# Mutations in an antibody Fv modelled against a Streptomyces MDMPI domain protein

The starting design is an antibody Fv that sits on its target mainly through heavy-chain loops, with the light chain at one edge. The target is an MDMPI C-terminal domain-containing protein from an unclassified Streptomyces. All structures and binding outcomes here are predictions, with no affinity measurements behind them.

Target sequence: MALPAPWPHEPARIGLHAAEGESWVLDLTASGSRVLDGRPETATGLHGPASDLLLTLHGRLSADSLRIQGDRAVLENLLSWPHLD

Starting design: VH: QVQLVQSGAEVKKPGSSVKVSCKASGGIFSNLLISWVRQAPGQGLEWMGWILPLFKYANYAQKFQGRVIITADESSNTAYMELNSLKSEDTAVYYCAKHSDRRSRSSSGYVDGELDIWGQGTMVTVSS VL: DIVLTQTPLSLPVSLGDQASISCRSSQSLLDSNGNNRLHWYLQKPGQSPKLLIYKASNRASGVPDRFSGSGSGTDFTLKISRVEAEDLGVYFCSQVLYTEYITFGAGTKLELK

Here is the predicted structure of the unmutated complex.
């Protein structure tokens, strides 16, 4: 599933790991960004309940209760990106 | 401005299923948070669940868990609500509605959950 | 679940009257940012609900200033300073303190005497 805007930062892959067991990977690039179907390993990720993860990415909940894996700066860039809104 | 247009009225027998569609236009479908709300004749509003189309992730009210399936098709900008094992008590108008798009740039993070745009409603009648 | 109790359930008025509708929550709707996550909707006869007031006191776009919302925590009020014919219908309060679970009050029918 494609995201609506190009990523304005260094390319990144970010894992989203639900406590319930679901996982998603965001593939963020300047040429196009999307949610990947597979589960490639990522160095950077977010962990928490599924609804908390996804609502936080859409700017609807605070990220304060999520566990951060890897590069915090990449995650801060993601969470400030208005096009996931 | 986002607009939500729903499929037409349906008459169903008890024990069958119904699938109501909600087509979005005027916005970016993958960014929406869409709820389904029903209203039995002469009664109030009852929330059924929501979907995040980008992730195809749905969350359901406990009352409807196991009977409702909410899905989304990005290629057609359409959300669907399927209600199974219909009973006469399921006779109602079914609405889709989108949540407000407001985003906080601070770590304070709570997003207003108000339903700012509503579909026109779909009457589903369950009768034997 | 958070229970919302609206009073009255029916409010007969004459045009030009002031109207006041109460919504009481079983728990505080004040979030950690100081916002009250309580919203008001108007459903006119034969129409879909429309957002009227969000976060207790903010008028939605296009809503006349004769509508005002107030309250905090558990007790909320919607006021109409001078009722007009287009204001008739059913008013619902709603809470979305935690986005996963939305609840509505039972509604208050504003109708002519």
């Amino acid at each position: 599933m494609a995201l609506p805007a190009p990523w304005p930062h260094e390319p990144a892959r970010i894992g989203l790991h639900a406590a319930e067991g679901e996982s998603w990977v965001l593939d963020l690039t300047a040429s196009g960004s999307r949610v990947l179907d597979g589960r490639p390993e990522t160095a950077t990720g977010l962990h928490g309940p599924a609804s908390d993860l996804l609502l936080t990415l859409h700017g609807r909940l605070s990220a304060d209760s999520l566990r951060i894996q890897g590069d915090r700066a990449v995650l801060e860039n993601l969470l400030s990106w208005p096009h996931l809104d | 401005q986002v607009q939500l247009v729903q499929s037409g009225a349906e008459v169903k027998k008890p024990g069958s299923s119904v699938k109501v569609s909600c087509k979005a236009s005027g916005g970016i479908f993958s960014n929406l948070l869409i709820s389904w709300v029903r209203q039995a004749p002469g009664q109030g509003l009852e929330w059924m669940g929501w979907i995040l189309p980008l992730f195809k992730y749905a969350n359901y009210a406990q009352k409807f868990q196991g009977r409702v399936i909410i899905t989304a098709d990005e290629s057609s900008n359409t959300a669907y609500m399927e209600l199974n094992s219909l009973k006469s008590e399921d006779t109602a108008v079914y609405y889709c509605a989108k949540h407000s798009d407001r985003r906080s740039r601070s770590s304070s993070g709570y997003v207003d959950g108000e339903l700012d745009i509503w579909g026109q409603g779909t009457m589903v009648t369950v009768s034997s | 679940d958070i229970v919302l109790t609206q009073t009255p359930l029916s409010l007969p008025v004459s045009l030009g009257d002031q109207a006041s509708i109460s919504c009481r929550s079983s728990q505080s709707l004040l979030d950690s940012n100081g916002n009250n996550r309580l919203h008001w909707y108007l459903q006119k006869p034969g129409q879909s609900p429309k957002l009227l007031i969000y976060k207790a006191s903010n008028r939605a776009s296009g809503v006349p200033d004769r509508f005002s919302g107030s309250g905090s925590g558990t007790d909320f009020t919607l006021k109409i300073s001078r009722v007009e014919a287009e204001d008739l219908g059913v008013y619902f309060c709603s809470q979305v303190l935690y986005t996963e679970y939305i609840t509505f009050g039972a509604g208050t029918k504003l109708e002519l005497k």

Binder residues carry HC (heavy chain) or LC (light chain), and unprefixed residues belong to the target. Numbering is sequential along each chain, not by an antibody scheme.

In CDR-H2, HC F55 nestles among L16, W24, L26, V35, L54, L57 and H58, flanked by HC L52, HC L54 and HC Y57. CDR-H1 reaches P4, R60 and H83, CDR-H3 runs past R60 and D85, and CDR-L3 meets the helix bearing S51 and L55. Each candidate is compared with its parent, the leading design at that point.

## HC R to S at position 105 and D to H at 112

In CDR-H3, HC R105 only grazes S80, and HC D112 only grazes R60. The candidate outperforms the starting design in silico by a wide margin and becomes the parent.

HC S105 has no stable contact, and HC H112 still just brushes R60. Elsewhere, HC S30 gains M1 and LC E100 gains L55 and R60, while HC L54 loses H58. Removing two charges may let the loops settle differently, but contacts at the mutated positions do not explain the gain.

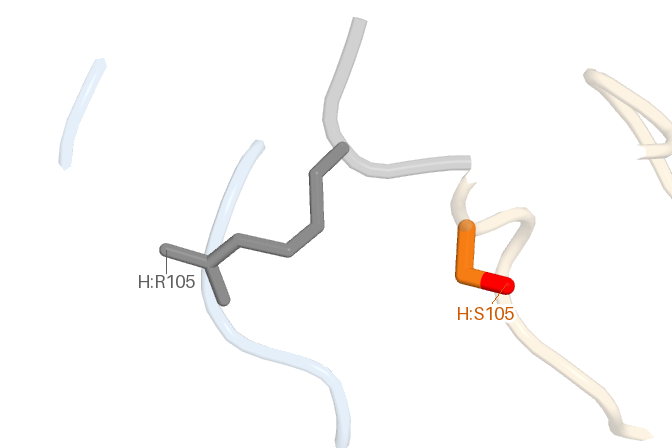
HC R to S at 105, with the old binder laid onto the new pose and no target residue near enough to draw; close-ups show old side chains gray, new ones orange and target residues blue. The close-ups each come from a single predicted structure, whose polar contacts are dashed; some don't hold up in repeat predictions, and the text doesn't count them.

## HC R to M at position 102, R to D at 103 and S to G at 104

HC R102 lightly touches D85, HC R103 skims P82 and D85, and HC S104 has no lasting contact. Computed binding goes down sharply.

The model cannot place this candidate reliably. Losing both arginines and adding an acid near the acidic D85 plausibly makes the charges a poor match.

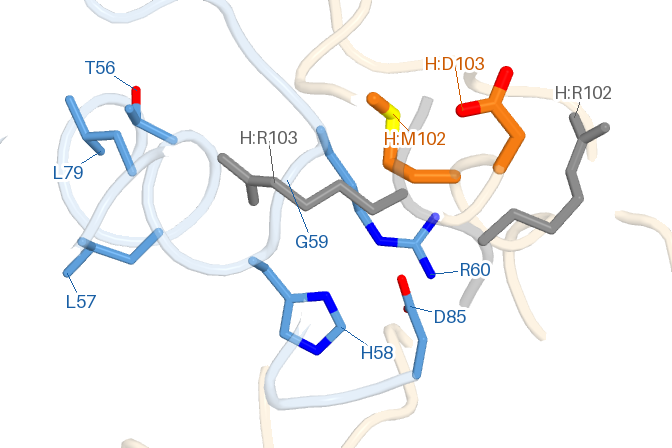
HC R to M at 102 and R to D at 103, with target residues including R60, L79 and D85.

## HC L to F at position 33 and V to Y at 111, LC T to P at 99

HC L33 and HC V111 both rest against R60, while LC T99 grazes L55. The modelled interface improves, and all three mutations pass into the new parent.

HC F33 spans L55 and R60, HC Y111 only skims G59, R60 and D85, and LC P99 brushes S51 and L55. The neighbouring LC Y98 now lies against D52 and hydrogen-bonds to it. The broader ring at HC 33 and this new bond may both help, though no mutation is tested alone.

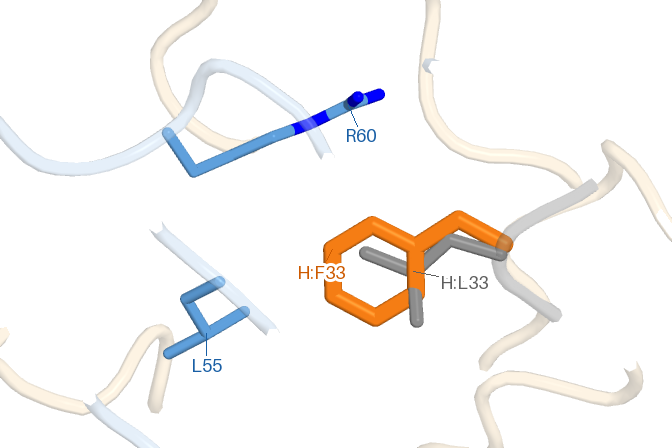
HC L to F at 33, with target L55 and R60.

## HC L to Y at position 54, Y to H at 57 and R to S at 102

HC L54 contacts M1, L3 and V35, and HC Y57 covers W24, A50, S51 and L54. In this parent, HC R102 touches P82, hydrogen-bonds to the L79 backbone and forms a salt bridge with D85. By the model, the candidate is far less likely to bind.

Its placement is uncertain. Serine cannot keep the salt bridge, histidine offers less nonpolar surface, and tyrosine may crowd the leucine's site.

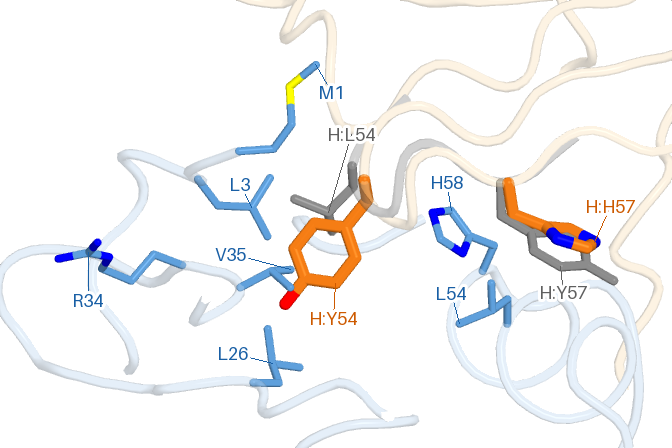
HC Y to H at 57 and L to Y at 54, laid onto the parent's pose, with target residues including M1, L3, V35 and L54.

## HC N to T at position 31, F to L at 55 and Y to F at 111

HC N31 touches L3 and hydrogen-bonds to the H83 backbone. HC F55 fills the hydrophobic pocket around W24, and HC Y111 skims G59, R60 and D85. These mutations are predicted to diminish binding greatly.

No dependable pose emerges. Leucine may underfill the pocket, and the shorter threonine may fail to reach H83.

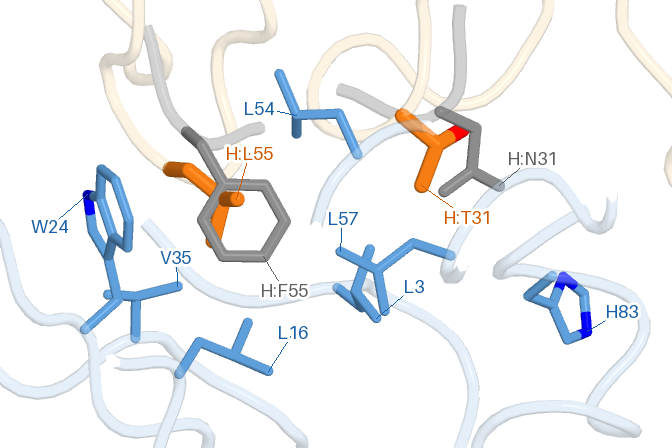
HC F to L at 55 and N to T at 31, with target residues including W24, V35, L57 and H83.

## HC S to D at position 30, LC P to Y at 99

HC S30 contacts M1 and hydrogen-bonds to the A2 backbone, while LC P99 brushes S51 and L55. The candidate underperforms the parent in silico and is set aside.

LC Y99 lies against D52, L55 and L61 and hydrogen-bonds to D52, and HC Y111 gains D85. However, LC Y98 loses its own bond to D52, HC D30 holds no stable contact, and HC L54 and HC K56 both release M1. The new tyrosine seems to trade one bond for another while the hold on the target's N-terminus loosens.

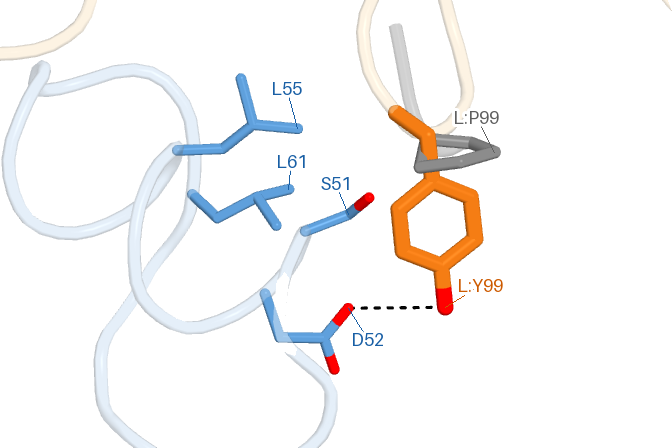
LC P to Y at 99, with target S51, D52, L55 and L61.

## HC F to K at position 55, Y to T at 57 and R to K at 102

HC F55 occupies the pocket, HC Y57 covers the adjoining W24 and A50 surface, and HC R102 pairs with D85. The modelled interface deteriorates severely.

The binder has no well-defined position. Burying a lysine charge among leucines would be costly, and threonine cannot cover what a ring does.

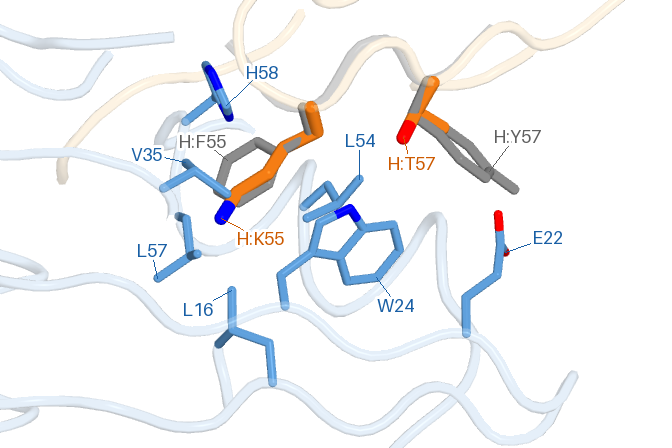
HC F to K at 55 and Y to T at 57, laid onto the parent's pose, with target residues including L16, W24, L54 and L57.

## HC L to Y at position 52 and N to S at 59

HC L52 sits against L54 and H58 on the target helix, and HC N59 only grazes S51. Computed binding drops steeply.

The model settles on no credible arrangement. Since the asparagine makes so little contact, a tyrosine too bulky for the space beside the helix is the likelier cause.

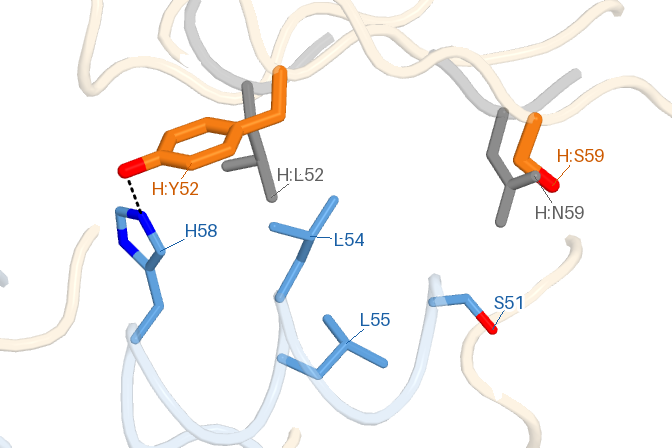
HC L to Y at 52 and N to S at 59, with target S51, L54, L55 and H58.

## HC L to F at position 54 and Y to K at 57

HC L54 meets M1, L3 and V35, while HC Y57 lies over W24, A50, S51 and L54. The candidate heavily underperforms the parent in silico.

Its docking is unresolved. Lysine puts a charge on a largely nonpolar patch, and phenylalanine may fit less well than branched leucine.

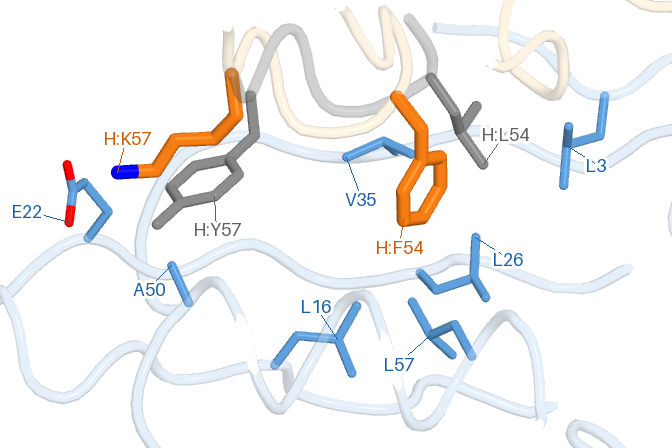
HC L to F at 54 and Y to K at 57, with target residues including L3, E22, V35 and A50.

## HC Y to P at position 57, D to G at 101 and R to Q at 102

HC Y57 borders the pocket, HC D101 touches D85, and HC R102 contacts L79, P82 and D85. Binding becomes much less likely, according to the model.

No trustworthy complex results. Proline removes the aromatic ring and may distort CDR-H2, while glutamine cannot form a salt bridge.

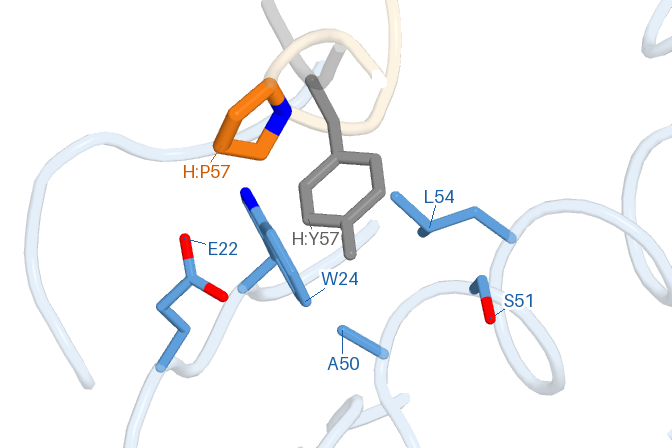
HC Y to P at 57, laid onto the parent's pose, with target E22, W24, A50, S51 and L54.

## HC F to W at position 55, S to G at 100 and D to N at 101

HC F55 contacts L16, W24, V35, L54, L57 and H58. HC S100 hydrogen-bonds to R60 through its backbone, and HC D101 lies against D85. Together the mutations are predicted to boost binding, and this candidate becomes the parent.

HC W55 stays in the pocket, extends to L26, and hydrogen-bonds to H58 and, through its backbone, to W24. HC G100 keeps the R60 bond and HC N101 stays beside D85, although HC S30 loses its bond to A2. A fuller pocket and less repulsion between acids are plausible contributors, but their shares cannot be separated.

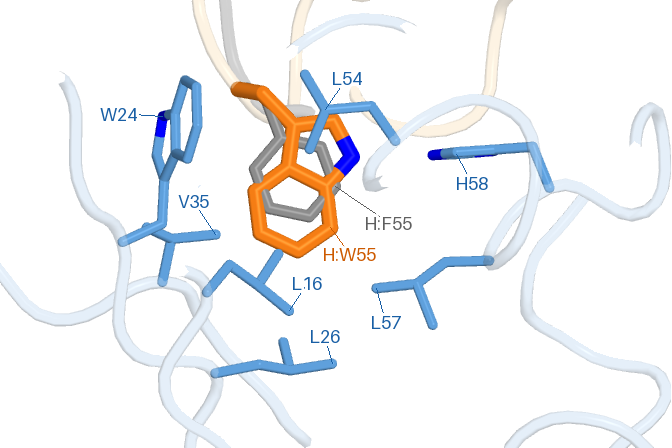
HC F to W at 55, with target L16, W24, L26, V35, L54, L57 and H58.

## HC R to S at position 103 and Y to F at 111, LC Y to F at 98

HC R103 rests on P82, and HC Y111 grazes R60. LC Y98 contacts L61 and D52, hydrogen-bonding to the latter. The modelled interface deteriorates greatly.

The pose is too uncertain to read. Phenylalanine at LC 98 lacks the hydroxyl that probably bonds to D52, and serine gives up the arginine's reach and charge.

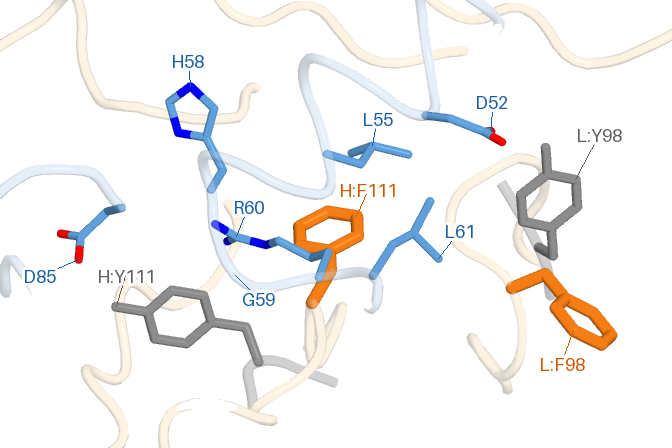
HC Y to F at 111 and LC Y to F at 98, laid onto the parent's pose, with target residues including D52, R60 and L61.

## HC W to K at position 50 and G to W at 100, LC P to L at 99

HC W50 lies across S51 and L55, which LC P99 also brushes, and the HC G100 backbone bonds to R60. A large fall in computed binding follows.

The model finds no convincing placement. Lysine is probably a poor cover for L55, and a tryptophan at HC 100 may crowd a site that has held only small residues.

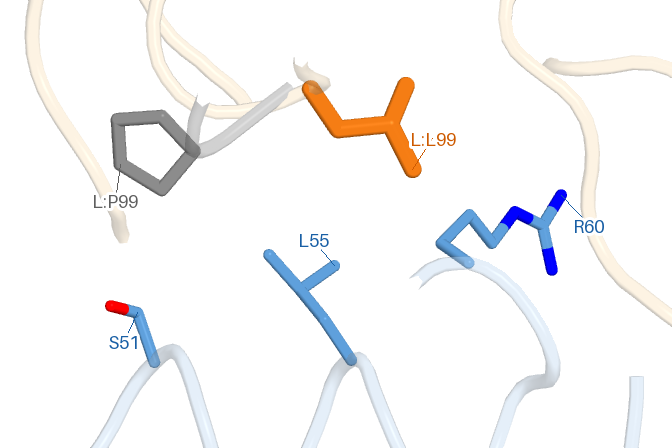
LC P to L at 99, laid onto the parent's pose, with target S51, L55 and R60.

## HC Y to P at position 57 and R to T at 103, LC Y to P at 98

HC Y57 now touches E22 as well as W24, A50, S51 and L54. HC R103 contacts P82, and LC Y98 holds D52 and L61. In silico, the candidate underperforms the parent by a long way.

It lacks a reliable binding mode, perhaps because two contacting rings are lost and proline constrains both loops.

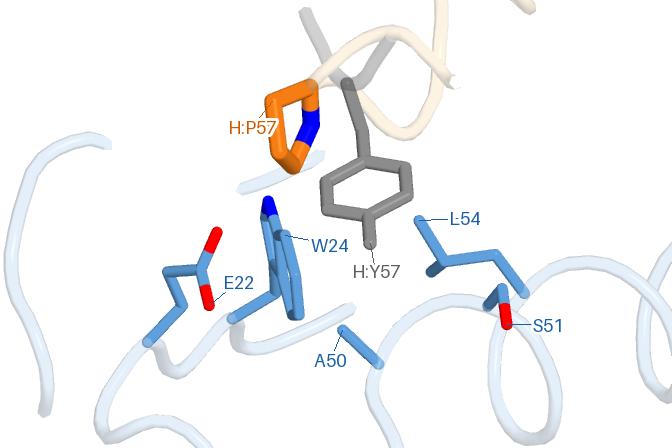
HC Y to P at 57, laid onto the parent's pose, with target E22, W24, A50, S51 and L54.

## HC W to F at position 50 and Y to W at 57

HC W50 covers S51 and L55, next to HC Y57 on the patch from E22 and W24 to L54. The pair is predicted to diminish binding drastically.

The complex is poorly defined even though both positions remain aromatic. Ring size and shape probably matter, though either mutation could be responsible.

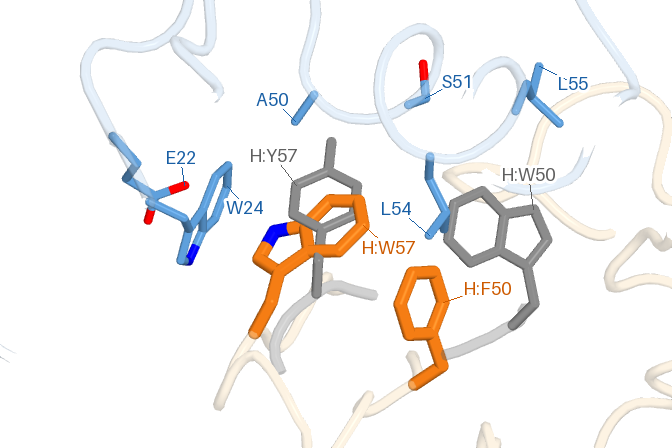
HC Y to W at 57 and W to F at 50, with target residues including W24, S51, L54 and L55.

## HC L to P at position 52, L to F at 54 and Y to E at 111

HC L52 contacts L54 and H58, HC L54 contacts M1, L3 and V35, and HC Y111 skims R60. The model rates this candidate far less likely to bind.

No firm pose is obtained. Proline and phenylalanine may reshape the loop that presents HC W55, and any attraction between glutamate and R60 evidently does not compensate.

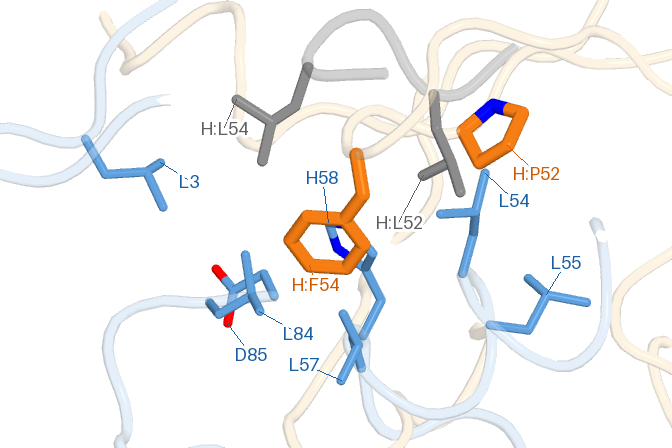
HC L to F at 54 and L to P at 52, laid onto the parent's pose, with target residues including L3, L54 and H58.

## The final design

The best design is the candidate that introduces HC W55. It carries HC F33, W55, G100, N101, S105, Y111 and H112, together with LC P99. It far outperforms the starting design in silico, and its interface is modelled with confidence.

Final design: VH: QVQLVQSGAEVKKPGSSVKVSCKASGGIFSNLFISWVRQAPGQGLEWMGWILPLWKYANYAQKFQGRVIITADESSNTAYMELNSLKSEDTAVYYCAKHGNRRSSSSSGYYHGELDIWGQGTMVTVSS VL: DIVLTQTPLSLPVSLGDQASISCRSSQSLLDSNGNNRLHWYLQKPGQSPKLLIYKASNRASGVPDRFSGSGSGTDFTLKISRVEAEDLGVYFCSQVLYPEYITFGAGTKLELK

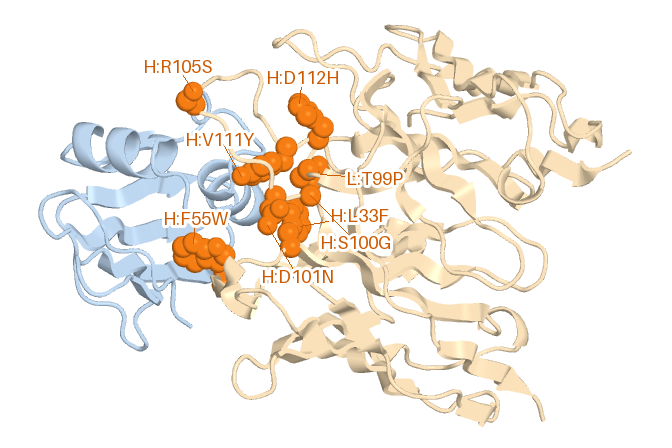
The whole final complex, with the target pale blue, the binder pale orange and side chains that differ from the start as orange spheres.

## What the predictions favor

The predictions favor a large aromatic at HC 55, in the pocket formed by L16, W24, L26, V35, L54 and L57, where tryptophan can also bond to H58. Around it they favor leucines at HC 52 and HC 54, tyrosine at HC 57, and HC W50 and HC F33 over L55.

At the rim, the favored arrangement has HC N31 bonding to the H83 backbone, a small HC 100 whose backbone bonds to R60, and LC Y98 bonding to D52. Near P82 and D85, it keeps the arginines at HC 102 and HC 103 and has a neutral amide at HC 101.

The predictions disfavor smaller or charged residues in the pocket, rings in place of the flanking leucines, prolines in CDR-H2, and added acid near D85. Every candidate that replaces HC Y57 fares much worse in the model. Because mutations always come in groups, these preferences for single positions remain inferences.